# Reading an antibody interface with a Thermoprotei RNA-binding protein

We start with an antibody Fv whose heavy and light chains sit against a mostly helical face of an RNA-binding protein from Thermoprotei.

The target, possibly one domain of that protein: MSTALSNSAVSLVVVRVGKRGITNALIRELDNILKARGVVKVKLLRSFRESHDVDREVRARLAEELAERLRAEVIDVRGYTIVLKRGRGITG

The starting design: VH: QVQLVQSGAEVKKPGASVKVSCKASGYTFTSRYINWVRQATGQGLEWMGWINPKRGTTGYAQKFQGRVTMTRNTSISTAYMELSSLRSEDTAVYYCARFIIEPTSAYYDYWGQGTTVTVSS VL: QSVLTQPPSVSAAPGQKVTISCSGSSSDVGSPSVSWYQQLPGTAPKLLIYDNSKRPSGIPDRFSGSKSGTSATLGITGLQTGDEADYYCGTLGHLFSTSFVFGGGTKLTVL

This is the structural model for those sequences.
Amino acid sequence: MSTALSNSAVSLVVVRVGKRGITNALIRELDNILKARGVVKVKLLRSFRESHDVDREVRARLAEELAERLRAEVIDVRGYTIVLKRGRGITG
Amino acid sequence: QVQLVQSGAEVKKPGASVKVSCKASGYTFTSRYINWVRQATGQGLEWMGWINPKRGTTGYAQKFQGRVTMTRNTSISTAYMELSSLRSEDTAVYYCARFIIEPTSAYYDYWGQGTTVTVSS
Amino acid sequence: QSVLTQPPSVSAAPGQKVTISCSGSSSDVGSPSVSWYQQLPGTAPKLLIYDNSKRPSGIPDRFSGSKSGTSATLGITGLQTGDEADYYCGTLGHLFSTSFVFGGGTKLTVL
């Protein structure tokens, strides 16, 4: 009796950025999610943050670089998460 | 019809600074990044960094961090690159180029004509 | 590693074909794609090939590009003396999504 659980709590898909950093495979994964869902949450794991000395300014730069490459907009940056949305804004 | 037109040649002494301009036309200036690339005589192309004209934010190659400043003036569709504490090794032609980047794509579709900077005593 | 290796020079006679290779030092050459630039003597670089194999408007089809594994190749057929130039490959760097890397360049001599 579990078929109802698969569809009842749709939330943002979360993609984690770890030790390998922002690879082309990660970008393709983000692009596919944005194509399918229009929005994605990106979480910068400790292993990534330590490897790249991520502070507030580096985080903001990374968010902007991801958005440019993915043809998306940054709609939220909190802690070490970045929310990207694809489109001409929230609703064109 | 896209054009990037750069400022004229500069001759500088060691320790000085140079500021090169790049005026864009034929497209919406804020829609794409401008990159700066330099080339010493007889050498290859060396990437220096980018500017996002819409936001004014930048990213620099590590080699130039602390010496380069990239800016823009959106009202006249112009990007700038300033390099300080010049040395003879900075003698080069400096190019601006429009950067096209997408999930599966990265290239420079239009280049400025180049600005020769000569650093000598 | 973000090093792109090209032969320093190649040469061929007018009318012939030449290829110019571009290879990474360890893994992701041409990731996500390779672009090629022609630099005629005394001029700025010009985009010749993008997205591995696409030609911008105005580039004749005797210029071609391909990518296989860790290598990319620029092909030029029907060589003309006006093709004497330096040729550069380029791709994104490994560490950040917007840094860029050029190959060392290849000088093409036509006879």
């Amino acid at each position: 009796m579990s078929t109802a659980l698969s569809n009842s709590a749709v939330s943002l898909v979360v993609v984690r950025v770890g030790k390998r950093g922002i690879t082309n495979a990660l970008i393709r994964e983000l692009d596919n999610i944005l194509k399918a869902r229009g929005v994605v949450k990106v979480k910068l794991l400790r292993s990534f943050r330590e490897s790249h000395d991520v502070d507030r300014e580096v985080r903001a730069r990374l968010a902007e670089e991801l958005a440019e490459r993915l043809r998306a907009e940054v709609i939220d940056v909190r802690g070490y998460t970045i929310v990207l949305k694809r489109g001409r804004g929230i609703t064109g | 019809q896209v054009q990037l037109v750069q400022s004229g040649a500069e001759v500088k002494k060691p320790g000085a600074s140079v500021k090169v301009s790049c005026k864009a036309s034929g497209y919406t200036f804020t829609s794409r990044y401008i990159n700066w690339v330099r080339q010493a005589t007889g050498q290859g192309l060396e990437w220096m960094g980018w500017i996002n004209p819409k936001r004014g934010t930048t990213g620099y190659a590590q080699k130039f961090q602390g010496r380069v400043t990239m800016t823009r003036n959106t009202s006249i569709s112009t990007a700038y690159m300033e390099l300080s504490s010049l040395r003879s090794e900075d003698t080069a032609v400096y190019y601006c180029a429009r950067f096209i980047i997408e999930p599966t794509s990265a290239y420079y579709d239009y280049w400025g004509q180049g600005t020769t900077v000569t650093v000598s005593s | 590693q973000s090093v792109l290796t090209q032969p320093p020079s190649v040469s061929a006679a007018p009318g012939q074909k030449v290829t110019i290779s571009c290879s990474g030092s360890s893994s992701d050459v041409g990731s996500p794609s390779v672009s090629w630039y022609q630099q005629l003597p005394g001029t700025a670089p010009k985009l010749l090939i993008y997205d591995n194999s696409k030609r911008p408007s105005g580039i004749p089809d005797r210029f071609s590009g391909s990518k296989s594994g860790t290598s990319a190749t620029l092909g030029i057929t029907g060589l003309q003396t006006g093709d004497e130039a330096d040729y550069y490959c380029g791709t994104l760097g490994h560490l950040f999504s917007t840094s860029f890397v050029f190959g060392g360049g290849t000088k093409l001599t036509v006879l």

Every structure and every effect on binding here is a model's prediction, not a measurement. Numbering runs sequentially along each chain.

Heavy CDR-H1 and CDR-H2 lie along the target helix carrying E64, E65 and E68, while CDR-H3 reaches target D31 and R69 through R71. The light chain meets target N24, H52, L62, E65 and R69. We compare each step with the parent, meaning the best design so far.

## Heavy Y33W and T104E

Together, heavy Y33W and T104E give a large predicted gain. In CDR-H1, the tyrosine rests against target E68; the broader tryptophan spans E64, E65 and E68 and hydrogen-bonds to E68. In CDR-H3, heavy T104 has no lasting contact, whereas glutamate forms a salt bridge with target R28. Both wider coverage and charge pairing plausibly help, though we cannot divide the credit. This variant becomes the parent.

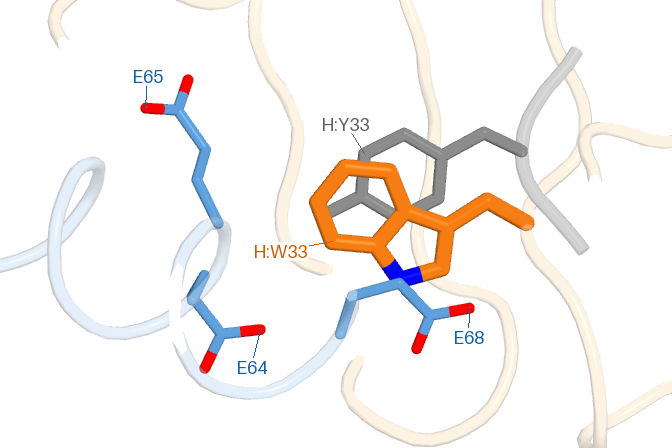
Heavy Y33W beside target E64, E65 and E68, with the old side chain gray, the new one orange and target residues blue. Dashes in these pictures mark polar contacts in a single prediction; only those that persist from model to model count as bonds in the text.

## Light L95M

Light L95M, in CDR-L3, leaves predicted affinity about the same. Leucine touches target I22, and the flexible methionine also reaches E65 and L66. Extra contact evidently need not bring a benefit, and we keep the parent.

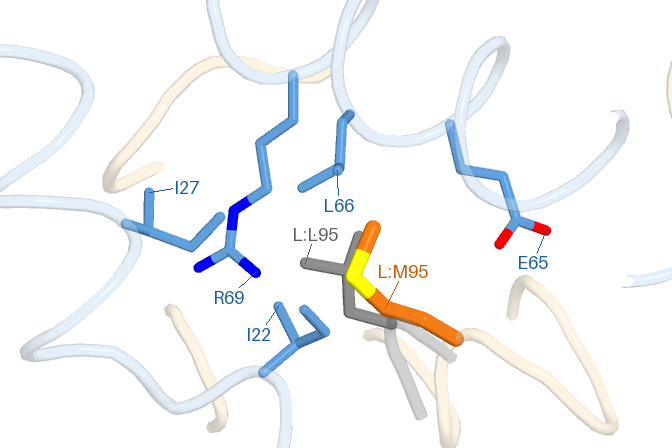
Light L95M with target I22, I27, E65, L66 and R69.

## Heavy P103Y

Heavy P103Y makes a poorer predicted binder. This CDR-H3 proline nestles against target D31 and L70, with a backbone hydrogen bond to R69. Tyrosine keeps D31 and the backbone bonding but trades L70 for R71. Nearby contacts shift too: heavy E102, for example, loses target R71. The compact proline may hold the loop in a better-fitting shape, and it stays.

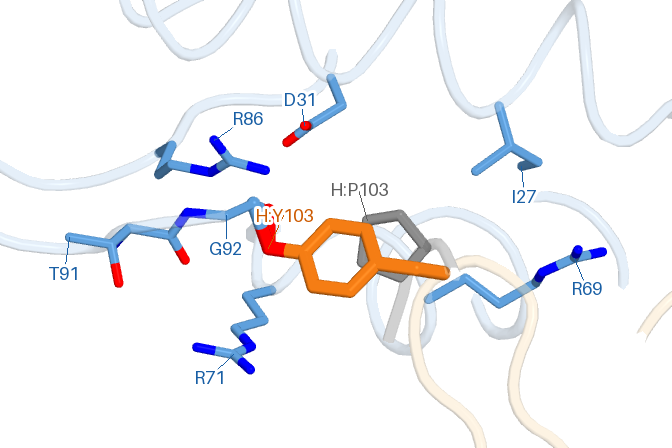
Heavy P103Y among target residues including D31, R69 and R71.

## Heavy N52R and R55Y, light T98N

With heavy N52R, heavy R55Y and light T98N, predicted affinity decreases sharply. In the parent, heavy N52 hydrogen-bonds to target E64, heavy R55 forms a salt bridge with it, and light T98 hydrogen-bonds to target E65. The model cannot place the variant reliably, so we have no new contacts to read. Crowding in CDR-H2 is one possibility, but no single substitution can be blamed. The parent stands.

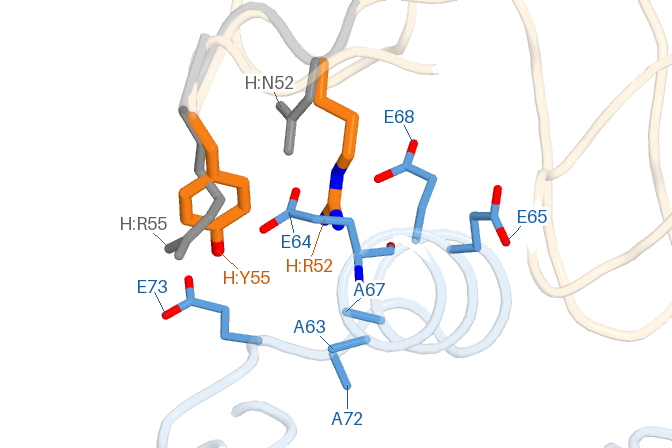
Heavy N52R and R55Y laid onto the parent's pose, near target residues including E64, E65 and E68.

## Heavy R32W, R55V and I101Q

Heavy R32W, R55V and I101Q bring a large predicted loss. The parent has heavy R32 near target R71, heavy R55 paired with target E64, and heavy I101 against target E68 and R69. The variant's position is uncertain. Valine cannot hydrogen-bond through its side chain, and glutamine makes a nonpolar contact polar, so either might contribute, as might the bulky tryptophan. We carry none forward.

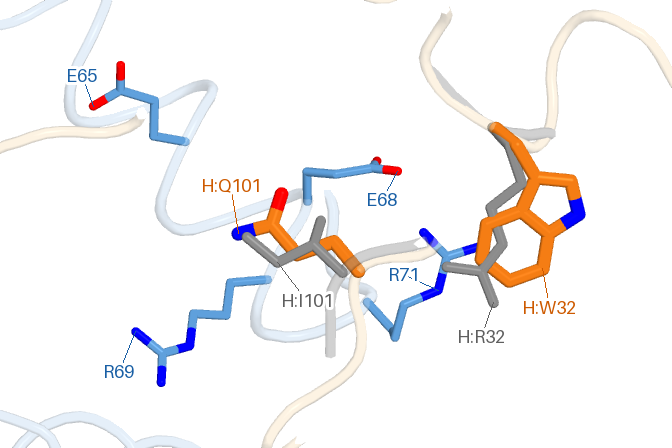
Heavy I101Q and R32W laid onto the parent's pose, with target E65, E68, R69 and R71.

## Heavy R32Q, G59E and P103K

The variant with heavy R32Q, G59E and P103K is far less likely to bind, by the model. It removes a positive charge near target R71, adds an acid where glycine grazes target R61, and replaces the proline beside target D31 and L70. No dependable pose emerges. A cost from losing proline would fit heavy P103Y, but this step cannot isolate it. We keep the parent.

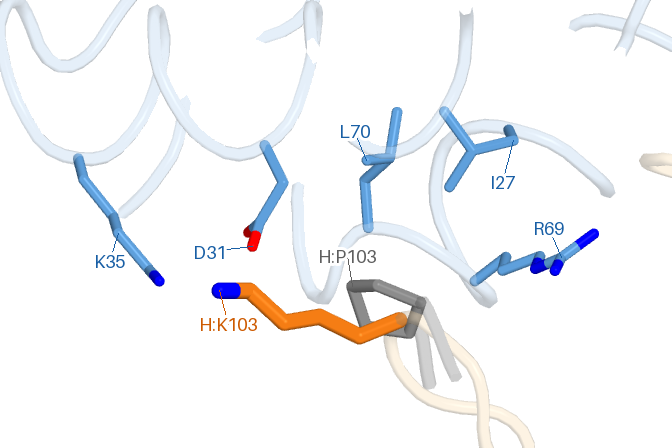
Heavy P103K laid onto the parent's pose, with target I27, D31, K35, R69 and L70.

## Heavy R55S, T57I and I101L

Predicted affinity increases with heavy R55S, T57I and I101L. At target E64, serine offers a hydrogen bond in place of arginine's salt bridge, while isoleucine keeps threonine's packing without its hydrogen bond. In CDR-H3, leucine covers target E68 and R69 just as isoleucine does, and heavy P103 now also leans on R69.

So the salt bridge is dispensable in this combination. A better steric fit may compensate, though the contacts do not show which substitution helps. All three enter the parent.

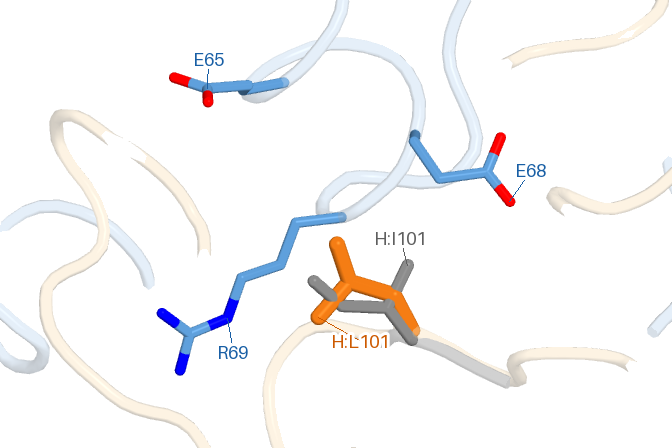
Heavy I101L with target E65, E68 and R69.

## Heavy E102L

Heavy E102L is a predicted loss. Both residues contact target R71 and make a backbone hydrogen bond to R69, but leucine offers no negative charge to these arginines. Packing also disappears between heavy P103 and target L70, and between heavy E104 and target R28. The acid may help seat CDR-H3 on this basic patch, and we retain it.

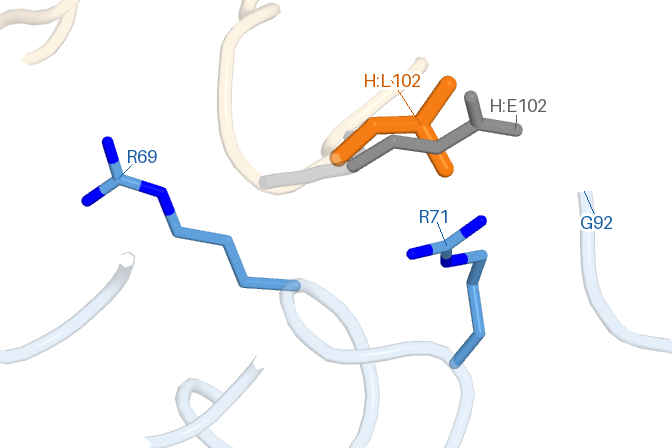
Heavy E102L with target R69, R71 and G92.

## Heavy K54R and E104W, light S31H

Combining heavy K54R, heavy E104W and light S31H yields a poorer predicted binder. Tryptophan spreads over target N24, I27 and R28 but gives up the R28 salt bridge. In CDR-L1, histidine only brushes target N24, where serine makes a hydrogen bond. Heavy position 54 goes from a marginal contact with target E73 to nothing persistent. The lost polar interactions may outweigh the added surface. The parent is unchanged.

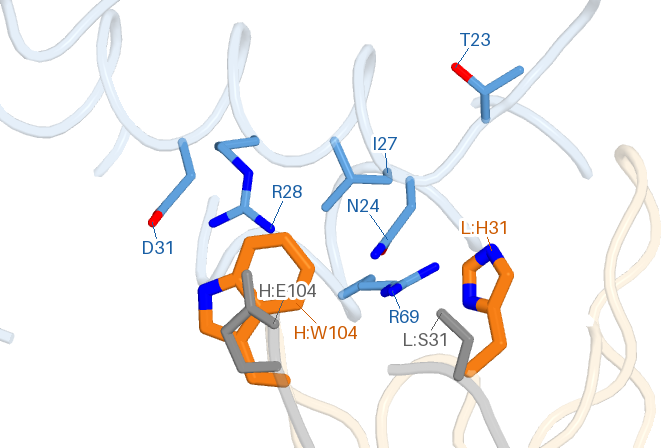
Heavy E104W and light S31H among target residues including N24, I27 and R28.

## Heavy W33Y, light P32K

Predicted affinity falls steeply with heavy W33Y and light P32K. The parent's tryptophan covers target E65 and E68, and its CDR-L1 proline lies against target R69. The variant has no trustworthy placement. We can suspect both the smaller ring and a lysine brought near an arginine, without separating them. Neither is kept.

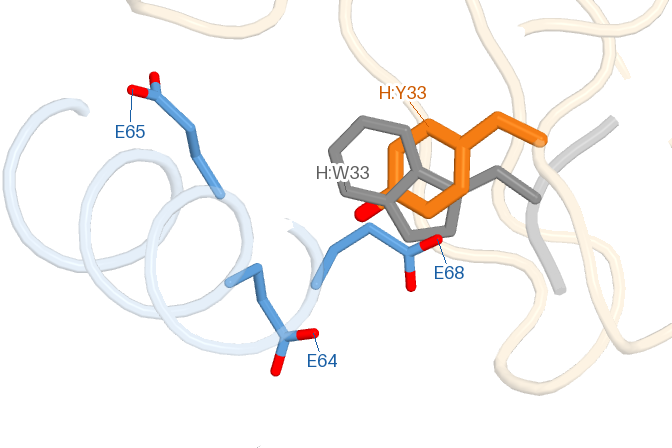
Heavy W33Y with target E64, E65 and E68.

## Heavy R32T

Heavy R32T makes the design less likely to bind, by the model. You might expect relief from removing a positive charge beside target R71. But the CDR-H1 arginine also lies against R71 in this parent, while threonine merely skims target E68. That packing may be worth more than the repulsion costs, and the arginine stays.

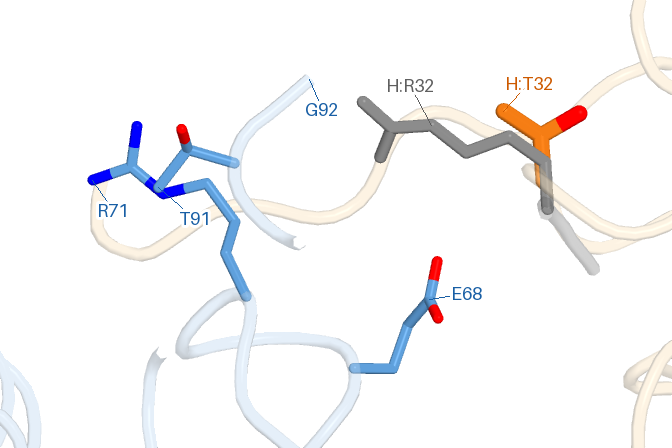
Heavy R32T with target E68, R71, T91 and G92.

## Heavy N52S

Heavy N52S gives a better predicted binder. Serine preserves asparagine's hydrogen bond to target E64 and also fits snugly against it. Heavy W33 and W50 gain contact with E64, and heavy I57 reaches target A60, although light P32 loses target R69. The smaller side chain seems to let its neighbours settle onto the helix. This becomes the parent.

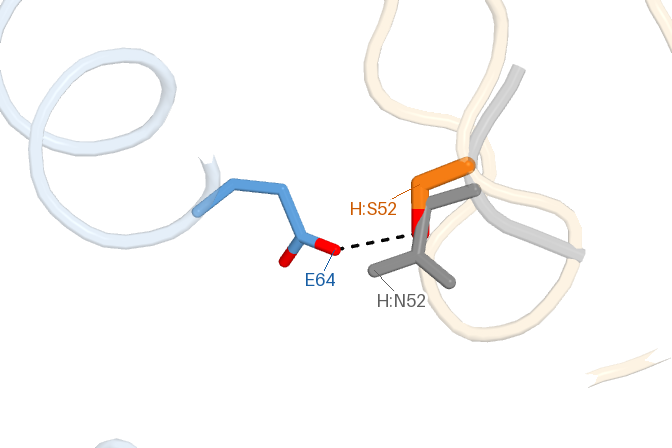
Heavy N52S beside target E64.

## Heavy E102D, light S31G

Heavy E102D with light S31G makes little predicted difference. Aspartate forms a salt bridge with target R71 but loses the backbone hydrogen bond to R69, and heavy S31 and R32 gain contacts with R71. Meanwhile, the light-chain glycine gives up serine's hydrogen bond to target N24. These effects may cancel, or each may be small. We stay with the parent.

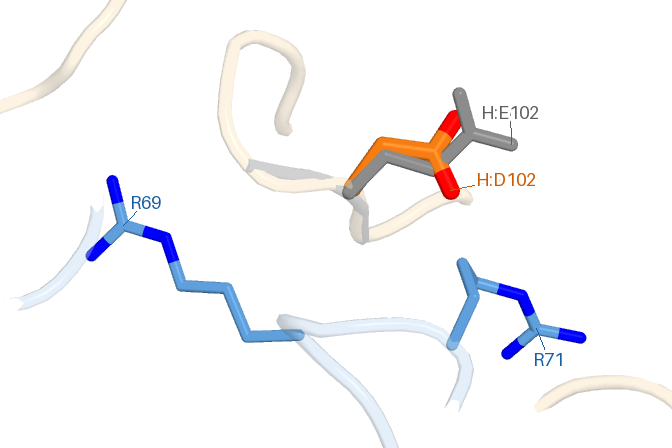
Heavy E102D with target R69 and R71.

## Heavy W50L and P103R

Heavy W50L and P103R produce a far poorer predicted binder. In CDR-H2, tryptophan lies across target R61, E64 and E65, while leucine holds no stable contact. The new arginine forms a salt bridge with target D31, but loses proline's contact with L70 and approaches the positive K35 and R86. Lost packing and repulsion could both contribute. Neither substitution goes forward.

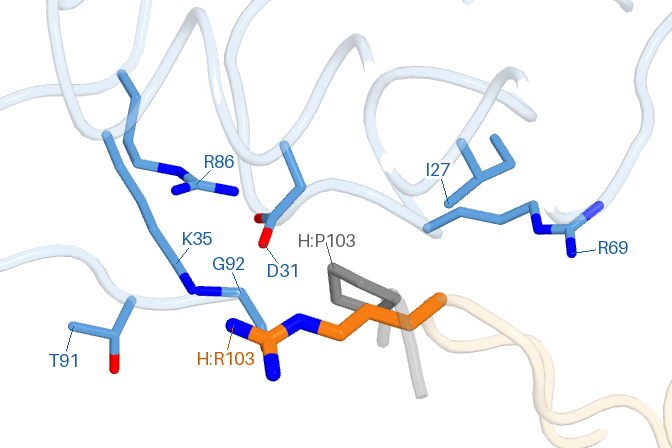
Heavy P103R among target residues including D31, K35, R69 and R86.

## Heavy T58Q

With heavy T58Q, predicted affinity holds roughly level. Threonine and glutamine alike only graze target R61, suggesting that this CDR-H2 side chain is peripheral. The parent remains.

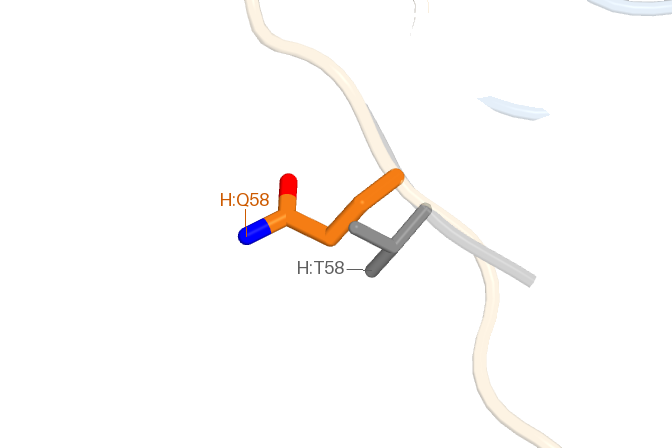
Heavy T58Q, with no target residue close enough to be drawn.

## Heavy Y33W, N52S, R55S, T57I, I101L and T104E together

The best design in the series carries these substitutions with an unchanged light chain. It is a far better predicted binder than the start, and its interface is modelled with confidence.

Its sequence: VH: QVQLVQSGAEVKKPGASVKVSCKASGYTFTSRWINWVRQATGQGLEWMGWISPKSGITGYAQKFQGRVTMTRNTSISTAYMELSSLRSEDTAVYYCARFILEPESAYYDYWGQGTTVTVSS VL: QSVLTQPPSVSAAPGQKVTISCSGSSSDVGSPSVSWYQQLPGTAPKLLIYDNSKRPSGIPDRFSGSKSGTSATLGITGLQTGDEADYYCGTLGHLFSTSFVFGGGTKLTVL

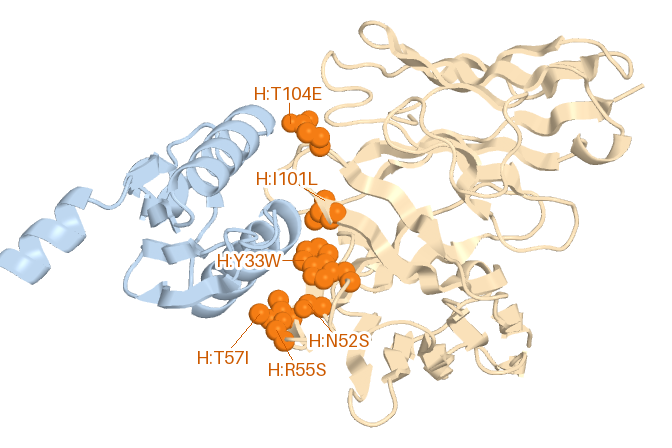
The whole final complex, with the target pale blue, the binder pale orange and side chains that differ from the start as orange spheres.

## What this target wants

Along the target helix from A60 to R69, the predictions favor broad aromatic rings at heavy 33 and 50, aliphatic side chains at heavy 57 and 101, and small hydrogen-bonding residues at heavy 52 and 55, facing target E64. Of these preferences, only serine at heavy 52 is tested alone.

In CDR-H3, they favor an acid at heavy 102 near target R71, proline at heavy 103, and glutamate at heavy 104 opposite target R28. Arginine is preferred to threonine at heavy 32, despite the nearby like charge. The light chain supplies hydrogen bonds from S31 to target N24 and from T98 to target E65. Light F96, never varied, rests among target F48, H52, V58 and L62.

The predictions argue against replacing heavy P103 or making its acidic neighbours hydrophobic. More tentatively, because the evidence comes from combined substitutions, they disfavor shrinking the tryptophans, crowding target E64 and placing lysine beside target R69.